Nanobody substitutions against a Mesotoga AB hydrolase-1 domain protein

A tyrosine on a helix of the target, surrounded by side chains from the binder's CDR2, marks this site. The target is an AB hydrolase-1 domain-containing protein from unclassified Mesotoga, possibly just one domain of it, and the binder is a 119-residue nanobody. All structures and binding effects here come from evaluating computer models, not from measurement.

Target sequence: MKNSVLAVIALLSTSLFAQDVPELYSAPVKKVQVGEIEMAYKVFGKGSPLLMIAGYGSPLESWDPYVVSALSKEFTVIVFDNRGIGRSTTSNATPSIELFAKGAADLVRTIGFEKVSVMG

Starting binder: QVQLQESGGGLVQAGGSLRLSCAASGITGKVVGMAWYRQTPGKQRERIAIILSDGEISYVDSVKGRFTISRDDAKNTMYLQMNSLIPEDTAVYYCNLLLVAGNRPHGFWGRGTQVTVSS

Modelled complex:
Amino acid sequence: MKNSVLAVIALLSTSLFAQDVPELYSAPVKKVQVGEIEMAYKVFGKGSPLLMIAGYGSPLESWDPYVVSALSKEFTVIVFDNRGIGRSTTSNATPSIELFAKGAADLVRTIGFEKVSVMG
Amino acid sequence: QVQLQESGGGLVQAGGSLRLSCAASGITGKVVGMAWYRQTPGKQRERIAIILSDGEISYVDSVKGRFTISRDDAKNTMYLQMNSLIPEDTAVYYCNLLLVAGNRPHGFWGRGTQVTVSS
């Protein structure tokens, strides 16, 4: 930085960009085809993969952003909208715990993870 | 094994204060955060305050400015100072600890302590 005006602008830009938005909200939404549906998810953090499964009927934003932030320092966190929830689509299939579990497992494999730890 | 023991609950008049304590023992692994939850009958538990291992603190709006979370790392004890209590604060208050061990997250709960605020 060649002068004090440029230094101030750069510092302010960095501060505004980084500080007050939990990554759960700011991370980009990604979508992928999983069988007959399109699943929305977010992936962020560093470490071994951790799949976070929200309660029935709850979108990925229902997690506590401060808990997710803490875990993302220890894990690569995967949060997602299950079928028929939030930004994910649904199908004619009859809802069941087995169908939701298969969708979560298929999501993980499709986005390139072989084994994950699970939290729900 | 991890055990959490809450204390400090009880009956208090509106406008009064209480201090809750949560003593943690048997910790094996990396503590990433501790939190206070509360629950009224028929409702889901609500996380009202959290303190992360790096010292970051957050409150829900309904308690911000009235409640203060803190911890004493030497005693492995977390506190909740509850000021300006109102009848809507009546609930069972639970301590929660989140840690990482064996490359997995683990959550632990205390048994809860009743807080009753009378008008």

Numbering is sequential along each chain and follows no antibody scheme. The tyrosine is target Tyr66, and the helical surface continues through Val67, Ala70, Leu71, Lys73 and Glu74. Each variant is made from and compared with the baseline, the best design so far, which is initially the starting binder.

V100L changes a CDR3 valine that rests against target Glu74 and Phe75. The variant is predicted to bind much less strongly than the baseline. It has no reliable docked position, and the longer leucine may not fit where the compact valine sits.

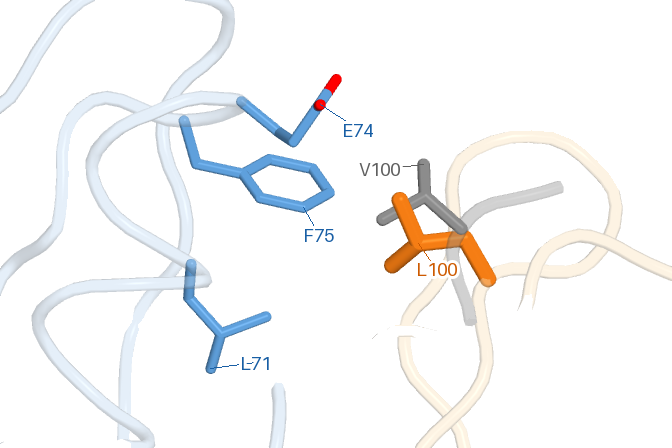
V100L with target Leu71, Glu74 and Phe75; in the close-ups, the old side chain is gray, the new one orange and the target blue. In every panel, a dashed line is a polar contact in that particular model; the text follows the consensus of the predictions, so the two can differ.

I50L replaces a CDR2 isoleucine that packs against target Tyr66. Relative to the baseline, it seems to disfavor complex formation. Leucine still touches the tyrosine, so the contacts do not explain the loss, though its different branching may fit the ring less well.

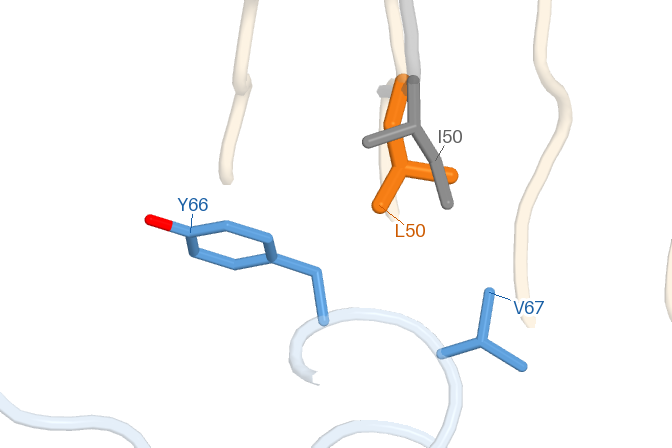
I50L with target Tyr66 and Val67.

N103F alters a CDR3 asparagine that hydrogen-bonds to Ser48 in a target loop. Owing to this substitution, the modelled complex weakens greatly. No dependable binding arrangement emerges, perhaps because phenylalanine both lacks the polar amide and needs more room.

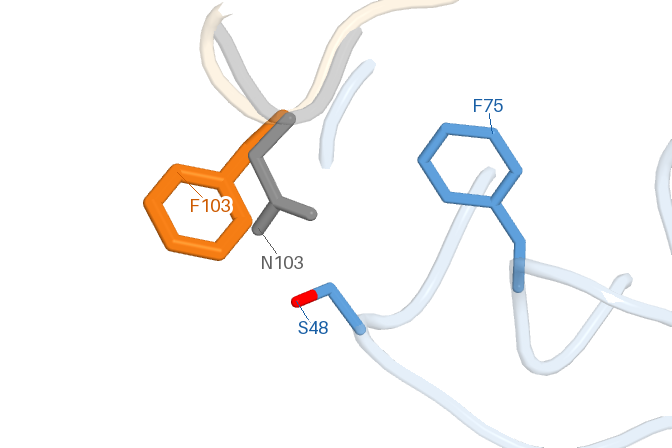
N103F with target Ser48 and Phe75.

K30R exchanges a CDR1 lysine that lies against target Glu74 and forms a salt bridge with it. It is predicted to be roughly neutral for binding, and the baseline stays. Arginine keeps the salt bridge, as its positive charge allows, but neither it nor binder Val100 packs against Glu74 now.

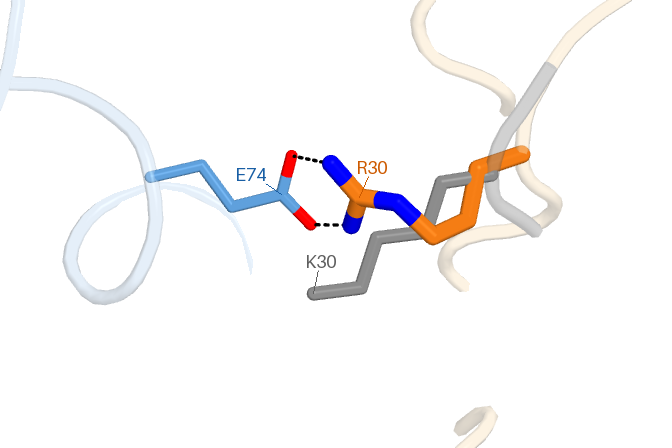
K30R with target Glu74.

N103L returns to the asparagine bonded to target Ser48. This variant is expected to bind the target more loosely. The Ser48 bond disappears, and the residue's backbone bonds to target Ser117 instead. Both hydrophobic replacements fare worse, suggesting that a small polar side chain suits the position.

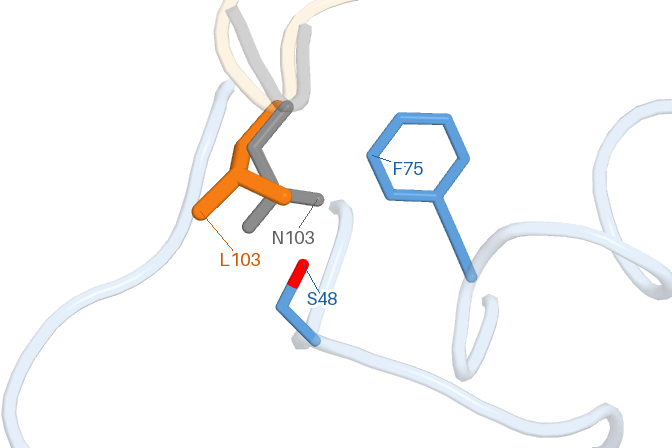
N103L with target Ser48 and Phe75.

P105Y changes the CDR3 proline nestled among target Leu50, Leu71, Phe75 and Met119. Following it, the complex shows severely impaired predicted binding. The binder cannot be placed with confidence. Tyrosine is probably too large for this hydrophobic patch, and it also gives up proline's restraint on the loop.

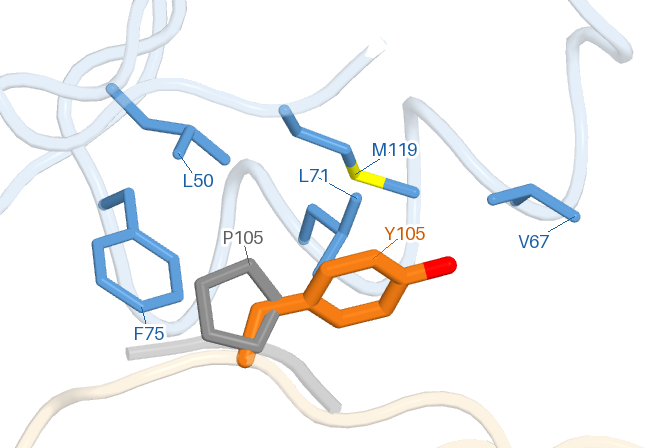
P105Y laid onto the earlier design's pose, with target Leu50, Val67, Leu71, Phe75 and Met119.

E56I replaces a CDR2 glutamate that leans on target Tyr66. The variant is computed to bind more strongly and becomes the baseline. Isoleucine touches the same tyrosine, and a nonpolar side chain likely suits the ring better than a carboxylate, which is costly to shield from water.

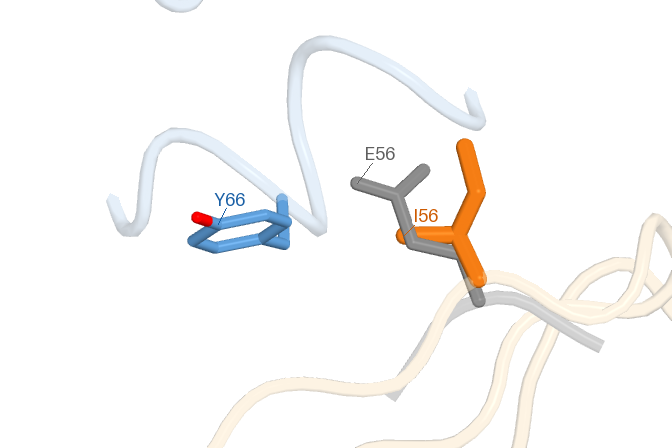
E56I with target Tyr66.

V32L lengthens a CDR1 valine that, in this baseline, contacts only target Ala70. In the models it seems to favor complex formation, and it is carried forward alongside E56I. Leucine reaches target Ala70, Leu71 and Glu74, while binder Pro105 regains contact with Leu71. The extra length appears to fill space along the helix.

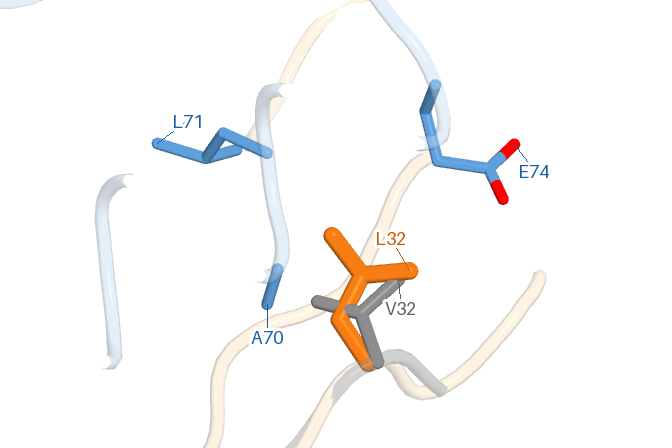
V32L with target Ala70, Leu71 and Glu74.

L98V shortens a CDR3 leucine that sits against target Leu71. With this substitution, the predicted complex weakens sharply. Valine makes no lasting contact with the target, so hydrophobic character alone seems insufficient without the reach of leucine.

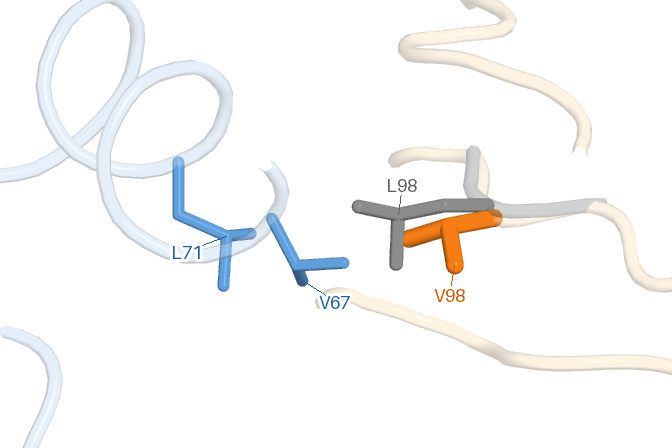
L98V with target Val67 and Leu71.

L32I swaps the binder leucine spanning target Ala70, Leu71 and Glu74 for its isomer. It is predicted to be detrimental to binding. Isoleucine keeps Ala70 and Leu71 but misses Glu74, and binder Pro105 loses Leu71. Branching close to the backbone, as valine also does, seems to cover this surface less well.

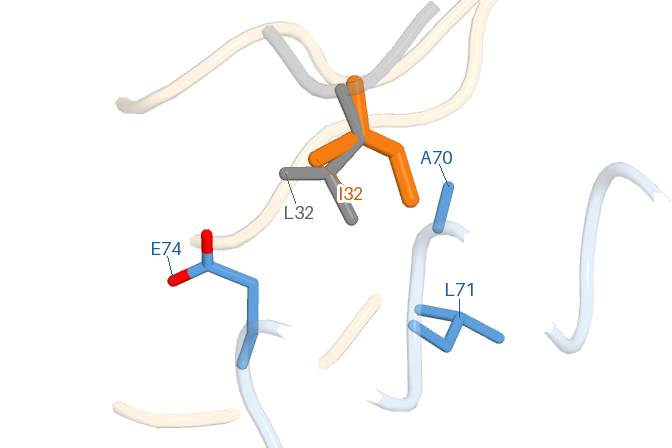
L32I with target Ala70, Leu71 and Glu74.

L32F puts an aromatic ring in place of the same leucine, over target Ala70, Leu71 and Glu74. The variant is expected to bind far more loosely. Modelling finds no convincing pose, which suggests that the space accepts leucine but not a bulky, rigid ring.

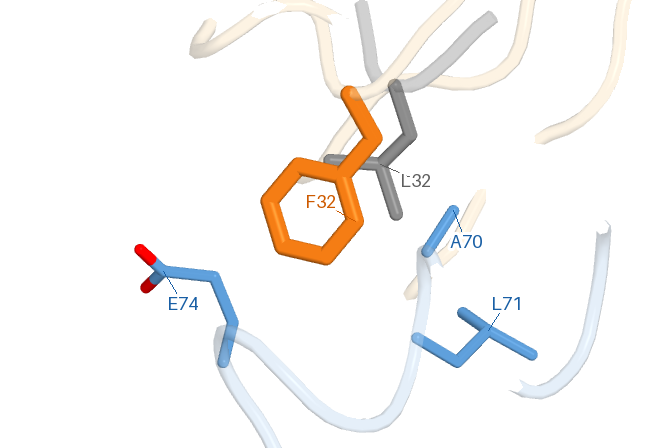
L32F with target Ala70, Leu71 and Glu74.

S58I enlarges a CDR2 serine that touches target Tyr66. The modelled complex then shows impaired binding. Ile58 meets the tyrosine, but binder Ile50 and Ile56 lose it, and binder Leu52 leaves target Ala70. The larger side chain probably holds its neighbors away from the helix.

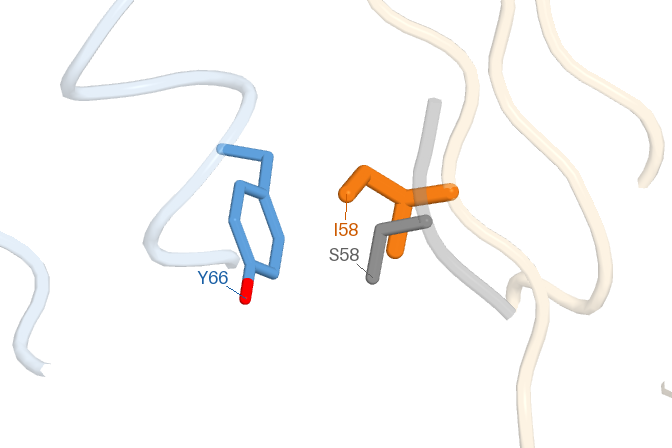
S58I with target Tyr66.

P105Y is next applied to the baseline carrying V32L+E56I, where the proline contacts target Leu50, Leu71, Phe75 and Met119. The variant is predicted to bind much less strongly. Again its placement is uncertain, so the gains elsewhere apparently cannot offset a poor fit here.

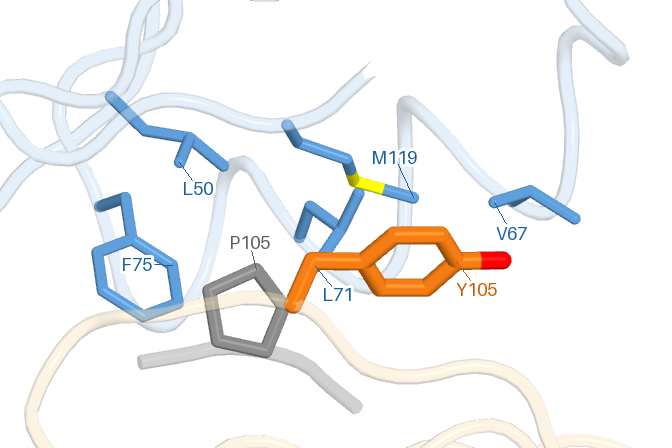
P105Y laid onto the earlier design's pose, with target Leu50, Val67, Leu71, Phe75 and Met119.

G33L adds a side chain to a CDR1 glycine that has no persistent target contact. It seems to favor formation of the modelled complex, making V32L+G33L+E56I the baseline. Leu33 packs against target Val67, likely covering hydrophobic surface that glycine leaves unused.

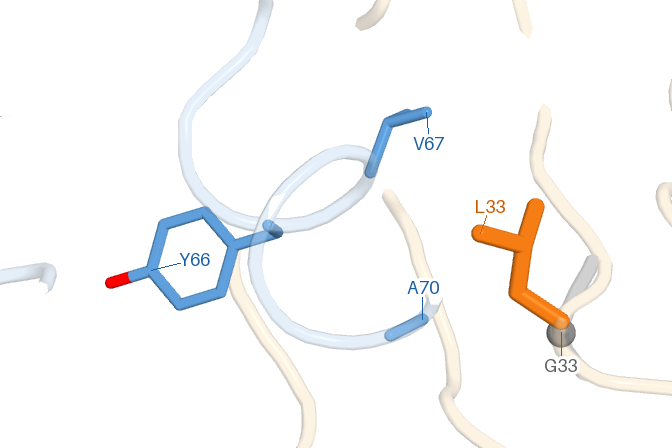
G33L with target Tyr66, Val67 and Ala70.

L98R puts a positive charge in place of the binder leucine resting on target Leu71. As a result, the computed complex weakens greatly. No trustworthy pose is found, plausibly because a long, charged side chain is hard to bury against nonpolar residues.

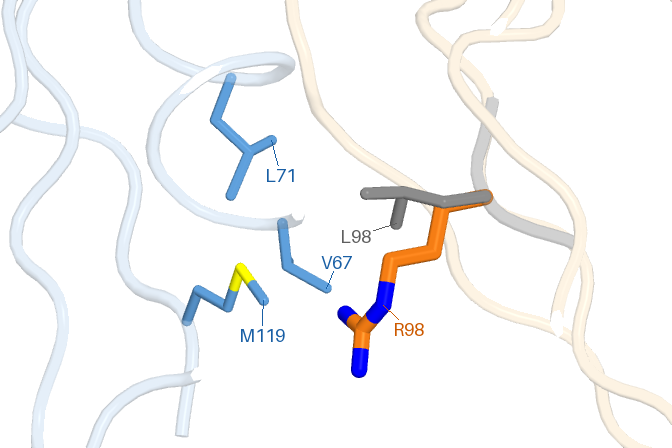
L98R with target Val67, Leu71 and Met119.

K30L removes the charge of the binder lysine that packs and pairs with target Glu74. It is predicted to be about neutral for binding and is not kept. Leucine lies against Glu74 without a salt bridge, and binder Leu32 loses its contact there. Since lysine, arginine and leucine perform alike, the charge pair seems dispensable.

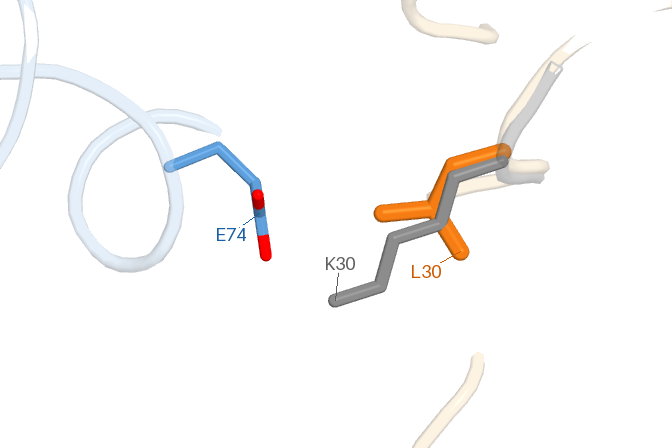
K30L with target Glu74.

L32D introduces an acid where the binder leucine covers target Ala70, Leu71 and Glu74. The variant is expected to bind much more loosely. It settles into no credible pose. Aspartate would probably shed hydrophobic packing while bringing a negative charge near Glu74.

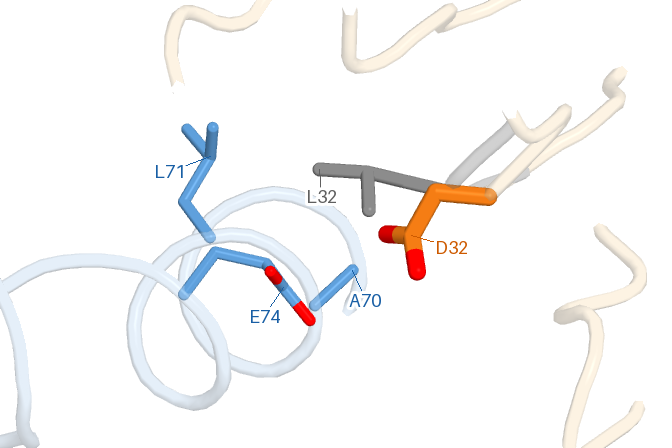
L32D laid onto the earlier design's pose, with target Ala70, Leu71 and Glu74.

I50T makes the binder isoleucine beside target Tyr66 smaller and more polar. Following this substitution, predicted binding is badly impaired. Threonine has no consistent target contact, and new packing between binder framework Arg47 and target Asp64 does not compensate. With the I50L result, this suggests that both the size and the shape of isoleucine matter.

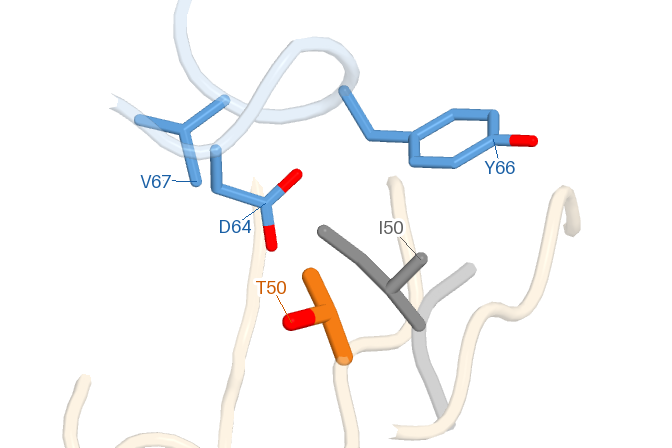
I50T with target Asp64, Tyr66 and Val67.

The best design overall is V32L+G33L+E56I, which is predicted to bind far better than the starting binder and has a confidently modelled interface. Its Asn103 bonds through the backbone to target Ser117, in place of the initial bond to Ser48.

Final binder: QVQLQESGGGLVQAGGSLRLSCAASGITGKVLLMAWYRQTPGKQRERIAIILSDGIISYVDSVKGRFTISRDDAKNTMYLQMNSLIPEDTAVYYCNLLLVAGNRPHGFWGRGTQVTVSS

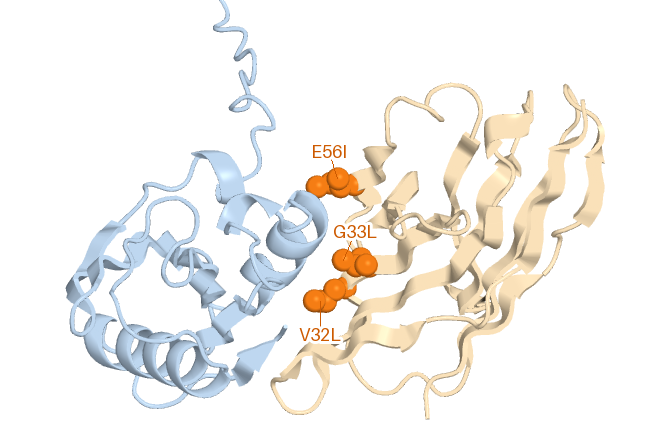
The whole final complex, with the target pale blue, the binder pale orange and the side chains that differ from the start as orange spheres.

The predictions favor closely fitted, mostly aliphatic packing against this target. Around target Tyr66, they favor isoleucine at binder positions 50 and 56, with a small serine at 58. Along the helix they favor leucine at binder position 33 for target Val67, at 32 for Ala70, Leu71 and Glu74, and at 98 for Leu71. In CDR3, compact Val100 and Pro105 suit the surface around target Phae75, and polar Asn103 does better than either hydrophobic replacement. Binder position 30 is tolerant. Binder Leu52 on target Ala70, and the salt bridges from binder Arg47 and Asp54 to target Asp64 and Lys73, are present in the final design, but their contributions are untested.

The predictions argue against aromatic rings at binder positions 32, 103 and 105, extra bulk at 58 and 100, shorter side chains at 50 and 98, and charge at 32 and 98. Even exchanging leucine and isoleucine can lower predicted binding, so a hydrophobic side chain needs the length and branching that match its part of the target.